# Sequence changes in a minibinder against the Nesprin-2 CH domain

The target is a calponin-homology (CH) domain of human Nesprin-2, a protein that links the nuclear envelope to the cytoskeleton. All structures and outcomes here are computed predictions, and none comes from an experiment.

Target sequence: MSARKALLLWAQEQCATYESVNVTDFKSSWRNGMAFLAIIHALRPDLIDMKSVKHRSNKDNLREAFRIAEQELKIPRLLEPEDVDVVDPDEKSIMTYVAQFLQYSK

Starting binder, 69 residues: KRIVPKAFLEKALAIYKKLIVRQVGLQDQLGEKGPDKDVEEQIEALEKPIKDLAAILDQYIDFVLEQKQ

Folding the sequences together gives this model.
Amino acid sequence: MSARKALLLWAQEQCATYESVNVTDFKSSWRNGMAFLAIIHALRPDLIDMKSVKHRSNKDNLREAFRIAEQELKIPRLLEPEDVDVVDPDEKSIMTYVAQFLQYSK
Amino acid sequence: KRIVPKAFLEKALAIYKKLIVRQVGLQDQLGEKGPDKDVEEQIEALEKPIKDLAAILDQYIDFVLEQKQ
């Protein structure tokens, strides 16, 4: 199984219970920030109020996820909202950052 | 096991992102202004450093997946 497929499967498993989150790639699926917030919530439910995020902009969601990941999970801020909230974001950059959450989960 | 130090990963991804943005900008310039040999050479010169940095990112991702149990 490829590294891309294995990491995608892990991300999908973390997001499985979040009805509004559908991870199918390492590009547009992450643009609205909900997948990052869902993963953080799955790992640390105390850090995210998932009810509050559905009425916020993509960049607000991304900014909050990256801030919380850095401040609470000690995951370095490898991405900025402007790296992700674009039409064709770079897949490898997103995969690298998502792998940080997998590493944290161990 | 191969370990990519966290500080090195941060720097590698930061540089990688900058090179990607620059290459896309040069590609957009070709689309807007038409063929330009100097711009084409700059795009080509970015390919190896982007590939080398992507390999470092791939090594990190592989390492993390090997640690998954």
């Amino acid at each position: 199984m490829s590294a891309r497929k294995a990491l995608l499967l892990w991300a999908q498993e973390q997001c499985a219970t979040y009805e509004s989150v559908n991870v199918t790639d390492f590009k547009s699926s992450w643009r609205n920030g909900m997948a990052f917030l869902a993963i953080i919530h799955a790992l640390r439910p105390d850090l995210i109020d998932m009810k509050s995020v559905k009425h916020r902009s993509n960049k607000d969601n991304l900014r909050e996820a990256f801030r919380i990941a850095e401040q609470e999970l000690k995951i370095p801020r490898l991405l900025e909202p402007e790296d992700v909230d674009v039409v064709d974001p770079d897949e490898k950059s997103i995969m690298t950052y998502v792998a940080q959450f997998l590493q944290y989960s161990k | 096991k191969r370990i990519v130090p966290k500080a090195f990963l941060e720097k590698a991804l930061a540089i990688y992102k900058k090179l990607i943005v620059r290459q896309v900008g040069l590609q957009d310039q070709l689309g807007e202004k038409g063929p330009d040999k100097d711009v084409e050479e700059q795009i080509e010169a970015l390919e190896k450093p982007i590939k080398d940095l992507a390999a470092i990112l791939d090594q990190y991702i592989d390492f993390v997946l090997e640690q998954k149990q």

The site centers on a target helix that includes K92, M95, T96, A99, Q100, L102 and Q103. Beside it lie a second helix bearing A3 and A6 and a loop bearing P76 and L78. The binder meets this surface with two helices. Each variant is made from, and compared with, the parent sequence, meaning the best design so far.

## 1. V64I

Is predicted binding to the target diminished in the V64I variant?

Yes, diminished. In the binder's second helix, V64 rests against target L102 and Q103, whereas isoleucine keeps only Q103. Contacts also shift elsewhere, suggesting that one extra carbon disturbs how the binder sits.

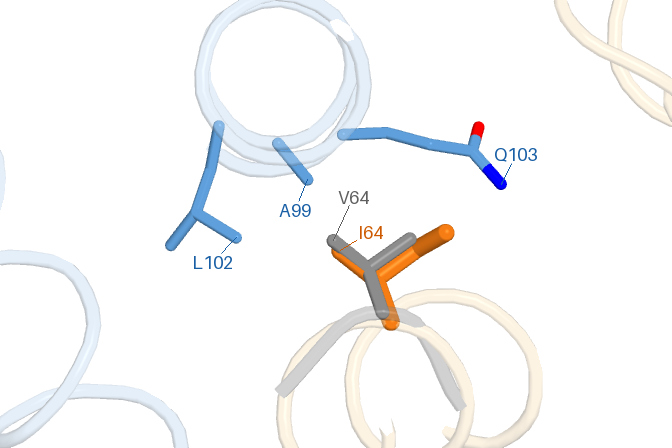
V64I, with the old side chain gray, the new one orange, and target A99, L102 and Q103 blue. Here and below, any dashes link polar atoms that lie close in one sampled model; the text counts only contacts that most of the models share.

## 2. L65V + K68A

How does L65V + K68A stack up against the parent sequence on predicted binding?

Ahead of it, and both mutations are carried forward. Near the end of the second helix, binder position 65 keeps target A3 but gives up A6 and L102. Position 68 keeps target L102 and K106 but leaves W10.

Smaller side chains may let the helix settle, since binder V64 now also reaches target A99. Removing a positive charge beside target K106 could help too, but neither mutation can be credited alone.

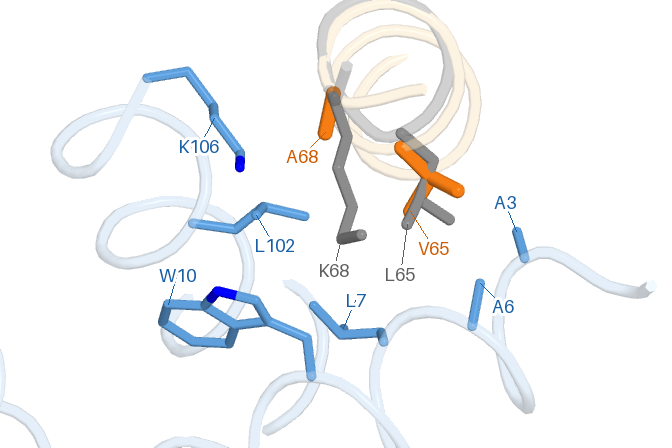
L65V + K68A with target A3, A6, W10, L102 and K106.

## 3. K6R

I'm curious: is K6R expected to hold the target more firmly than the parent sequence does?

No, about as firmly. In the binder's first helix, K6 touches target P76 and hydrogen bonds to the backbone of K74. Arginine keeps the charge and the P76 contact but bonds to target Q100, apparently an even trade.

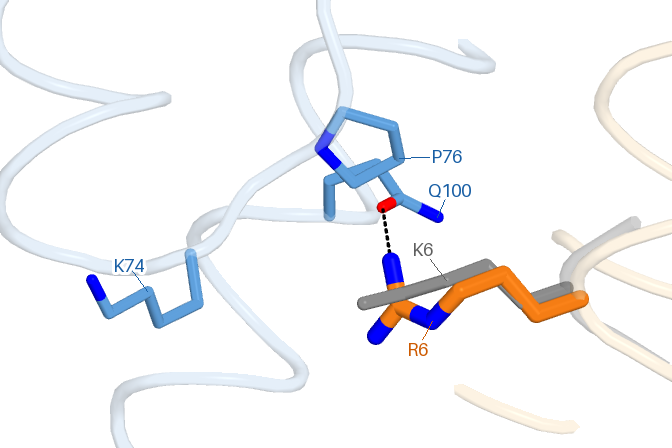
K6R with target K74, P76 and Q100.

## 4. Y60T + V64E

Does Y60T + V64E diminish modelled binding?

Yes, greatly. Binder Y60 lies across target T96, A99 and Q103 and hydrogen bonds to Q100 and Q103, while binder V64 covers A99, L102 and Q103. The variant cannot be placed reliably on the target. A charge facing a largely nonpolar patch is a plausible cause, though the two mutations are not separated.

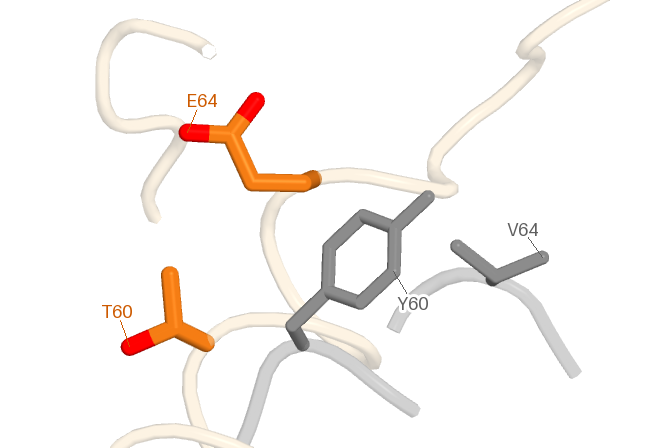
Y60T + V64E, with the parent binder overlaid on the variant's pose.

## 5. Y60Q

Where does Y60Q stand against the parent sequence on predicted binding?

Roughly level. Glutamine only grazes target Q100 and Q103, giving up the tyrosine's packing and hydrogen bonds. The ring may matter less than its contacts imply, or new contacts, such as binder L9 with target L78 and Q100, may compensate.

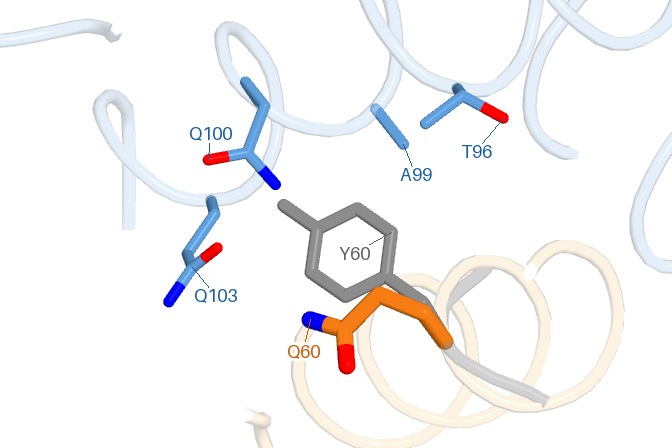
Y60Q with target T96, A99, Q100 and Q103.

## 6. A68M

Is the target predicted to be bound more firmly with A68M?

No, about as firmly. Methionine at the binder's tip meets target L102 and K106, just as alanine does. The longer side chain finds no new partner, which may explain why it adds nothing.

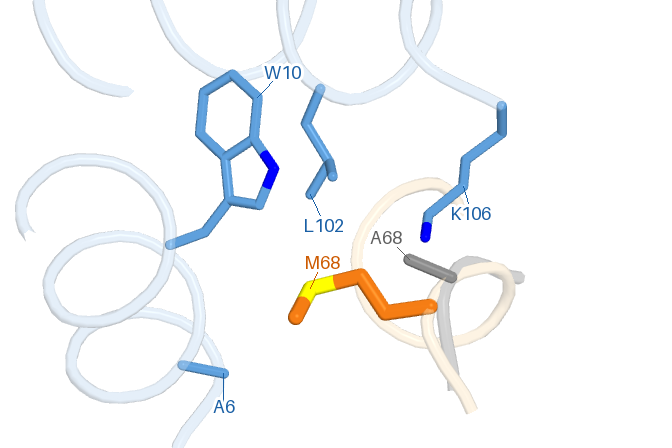
A68M with target A6, W10, L102 and K106.

## 7. D62N

Is computed binding diminished in the D62N variant?

No, it is essentially unchanged. Aspartate and asparagine alike only brush target A3 from the binder's second helix, so the charge at this edge position seems to matter little.

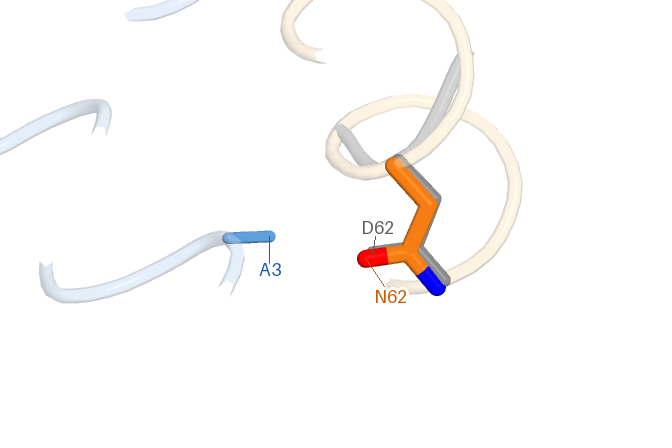
D62N with target A3.

## 8. K17N + D62F

How does K17N + D62F compare with the parent sequence on predicted binding?

Far behind it. From the binder's first helix, K17 forms a salt bridge with target D83 and a hydrogen bond to the backbone of L78. The shorter asparagine bonds to target S93 instead. Binder F62, like the aspartate before it, scarcely reaches target A3. Either mutation, or the combination, could be responsible.

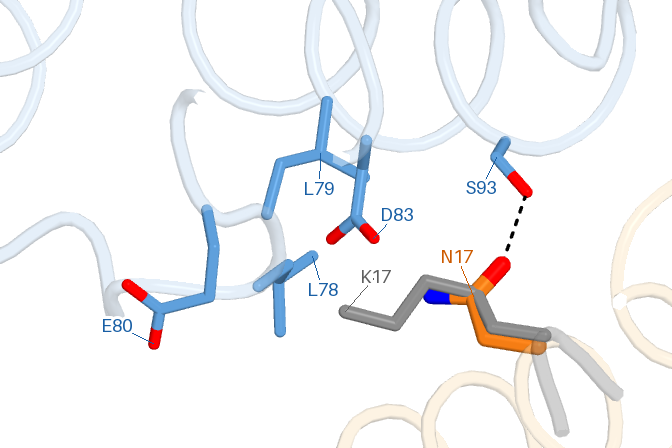
K17N with target L78, D83 and S93.

## 9. V64T

I wonder, does V64T leave the target more firmly bound in the prediction?

No, far less firmly. Binder V64 nestles against target A99, L102 and Q103, but with threonine no dependable bound arrangement emerges. The two side chains are nearly the same shape, so the likely problem is a hydroxyl where the target favors a methyl group.

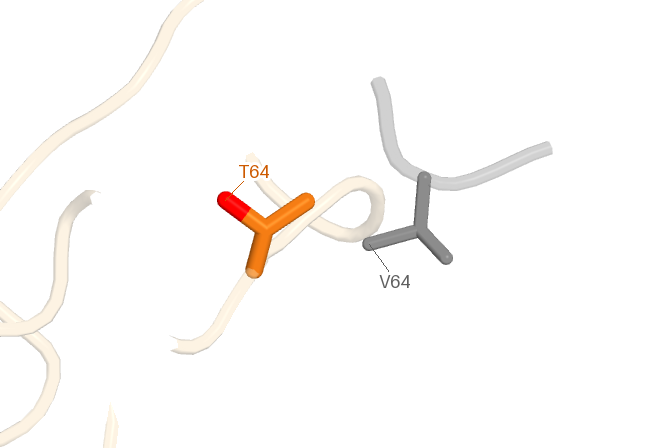
V64T, with the parent binder overlaid on the variant's pose.

## 10. Y60Q + F63Y

Is predicted binding reduced by Y60Q + F63Y?

No, it stays about the same. Binder position 60 gives up its contacts along the target helix, and position 63, which only skimmed target Q103, has no lasting contact as tyrosine. The ring at position 60 again appears replaceable.

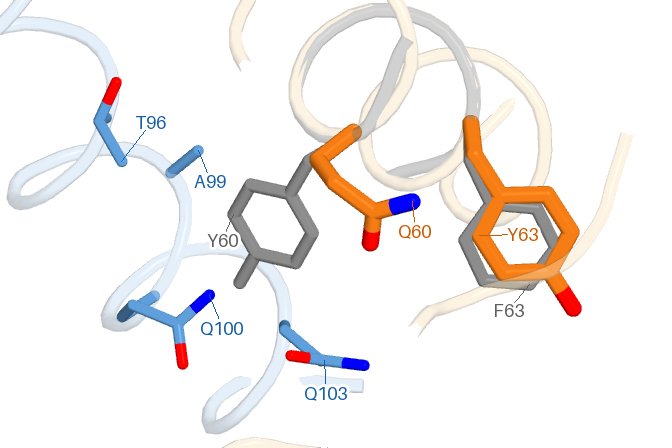
Y60Q + F63Y with target T96, A99, Q100 and Q103.

## 11. V64M

How does V64M stack up against the parent sequence on modelled binding?

Behind it. Methionine retains target A99 and Q103 but loses L102, as isoleucine did, and binder Y60 loses some packing. Being nonpolar is apparently not enough here, and the fit seems to depend on valine's compact size.

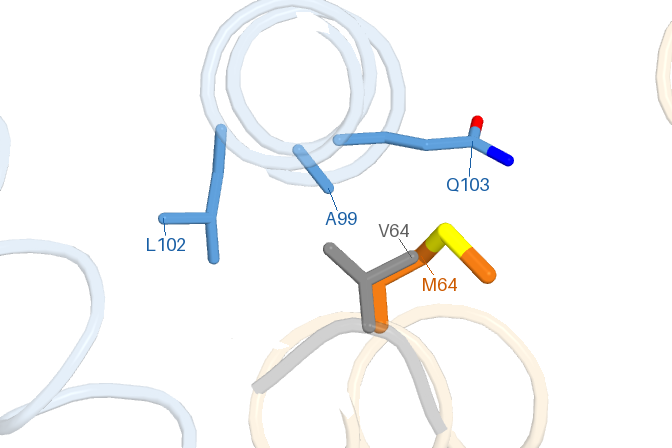
V64M with target A99, L102 and Q103.

## 12. E10L + K17Q

Should we expect a firmer hold on the target from E10L + K17Q?

No, the predicted hold is less firm. In the binder's first helix, position 10 keeps target L78 but loses P76. Binder Q17 hydrogen bonds to target D83 and touches S93, without lysine's salt bridge or backbone bond to L78. Binder L13 also leaves target T96. The loss cannot be assigned to one mutation.

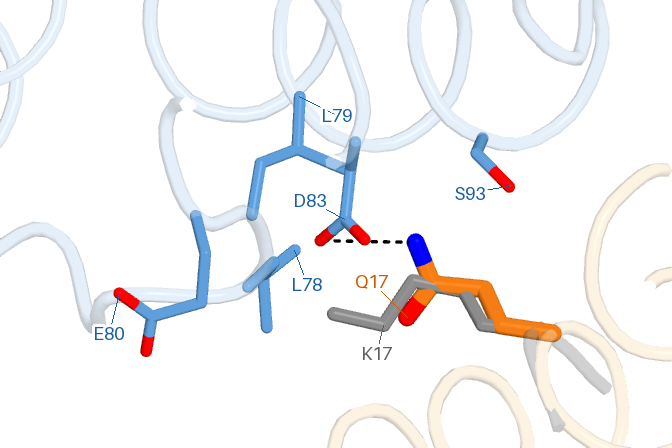
K17Q with target L78, D83 and S93.

## 13. I3E

Is predicted binding diminished in the I3E variant?

No, it is slightly enhanced, and I3E joins the parent sequence. In a loop near the binder's N-terminus, isoleucine has no consistent target contact, and glutamate only grazes target Q103. These contacts do not explain the small gain.

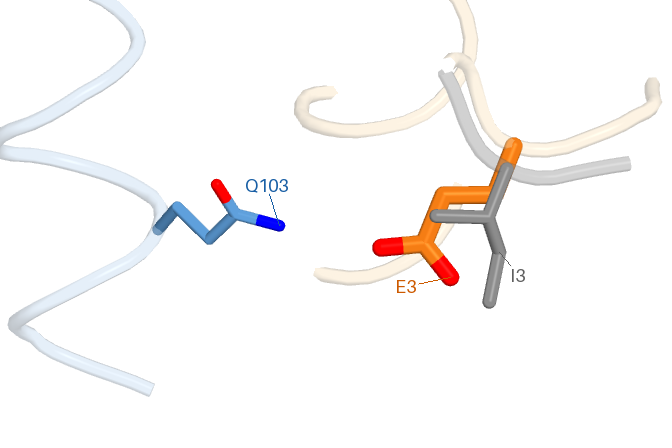
I3E with target Q103.

## 14. V64S

How does V64S fare against the parent sequence on computed binding?

Far behind it. Serine keeps none of valine's steady contacts with target A99, L102 and Q103, and the binder adopts a different pose. As with threonine, a small polar side chain seems unable to anchor the helix on this patch.

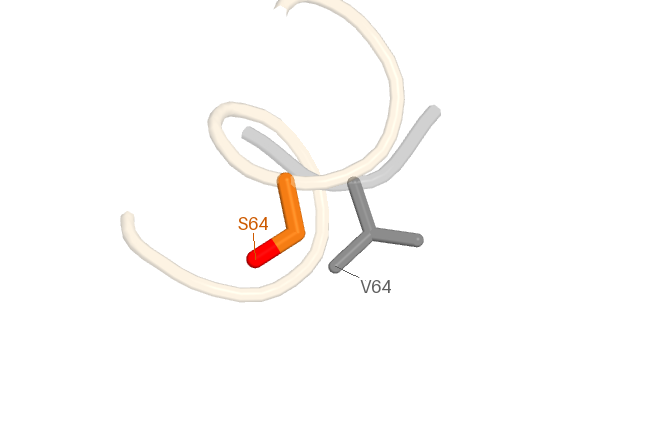
V64S, with the parent binder overlaid on the variant's pose.

## 15. K6Q

I'm curious: is K6Q predicted to bind the target more firmly than the parent sequence does?

Yes, more firmly, and it is carried forward. Binder position 6 exchanges its contact with target P76 for a hydrogen bond to Q100. Arginine also reached Q100 without a gain, so the bond alone is an unlikely explanation. Glutamine's neutrality or shorter length may make the difference.

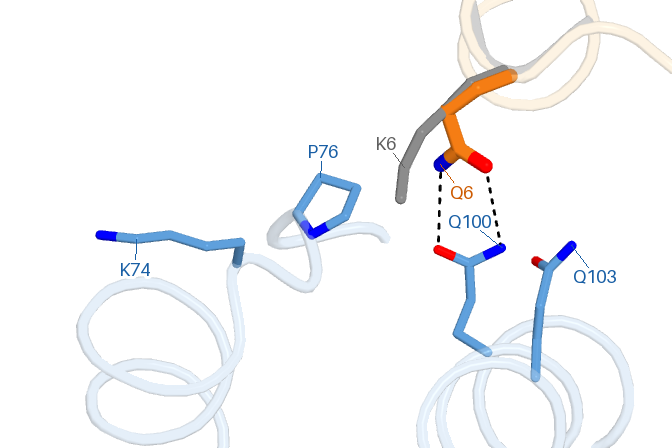
K6Q with target K74, P76, Q100 and Q103.

## 16. K17L

Does K17L diminish modelled binding?

No, it is about the same. Leucine gives up the salt bridge to target D83 and the backbone bond to L78, and leans on target S93. Those polar links appear dispensable, perhaps because nonpolar packing replaces them. Their loss alone is therefore unlikely to explain variants 8 and 12.

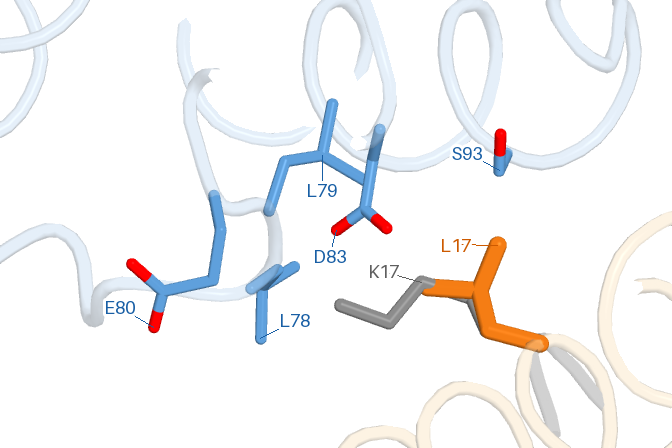
K17L with target L78, D83 and S93.

## 17. I61W

How does I61W measure up to the parent sequence on predicted binding?

Far behind it. In the binder's second helix, I61 sits on target M95 and T96. Tryptophan keeps both and adds target A3, but binder L57 and D58 lose their packing against target K92. The bulky ring probably wedges this stretch of helix out of place.

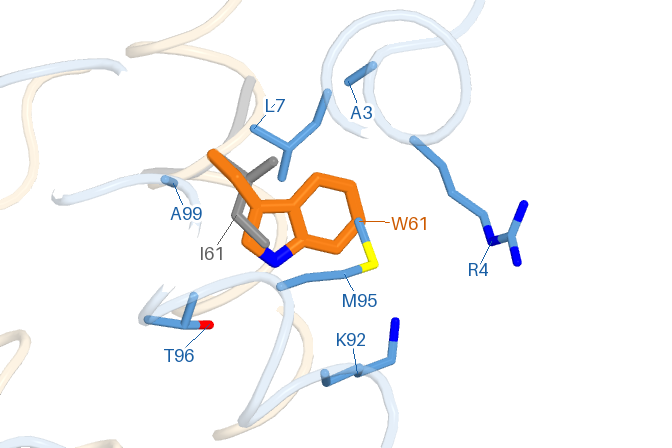
I61W with target A3, K92, M95 and T96.

## 18. K51A + D62N

Is K51A + D62N expected to leave the target more firmly bound?

No, about as firmly. Position 51, in the binder's second helix, has no stable target contact as lysine or alanine, and position 62 still only brushes target A3. Both seem peripheral to the interface.

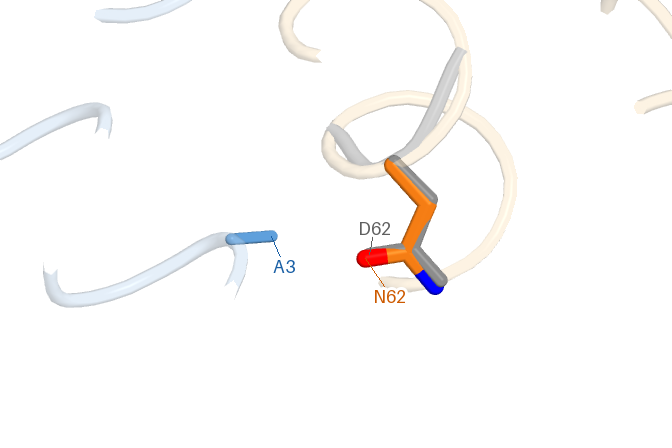
D62N with target A3.

## The overall best design

The best design carries I3E + K6Q + L65V + K68A. It is predicted to bind far better than the starting sequence, and its interface is modelled with confidence.

Final sequence: KREVPQAFLEKALAIYKKLIVRQVGLQDQLGEKGPDKDVEEQIEALEKPIKDLAAILDQYIDFVVEQAQ

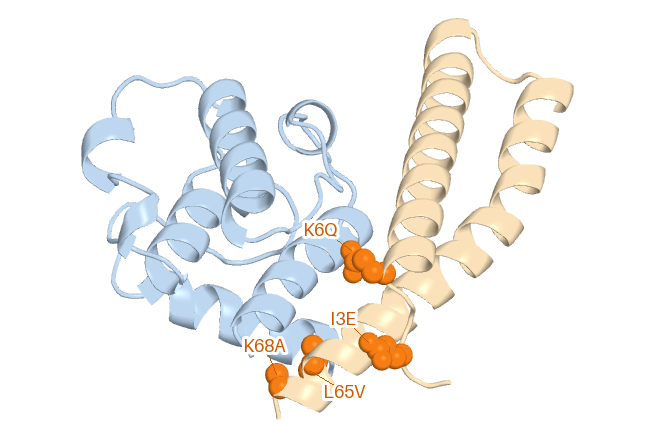
The whole final complex, with the target pale blue, the binder pale orange, and side chains that differ from the start as orange spheres.

## What does this target want from a binder?

The predictions favor closely fitted nonpolar side chains against the target's central helix. Binder position 64 does best with valine on target A99, L102 and Q103. Larger nonpolar residues do worse there, and polar ones far worse. Binder position 61 favors isoleucine over tryptophan on target M95 and T96. Farther along, the small binder pair V65 and A68 is preferred to leucine and lysine.

On the first helix, the predictions favor neutral glutamine at binder position 6, facing target Q100, and glutamate at nearby loop position 3 adds a little. Binder L9, L13, Y16, L57 and D58 also line the interface, but are never varied.

Some well-connected binder residues tolerate change, as Y60Q and K17L show. The predictions argue against polarity or extra bulk at position 64, a large ring at 61, and the combinations K17N + D62F and E10L + K17Q.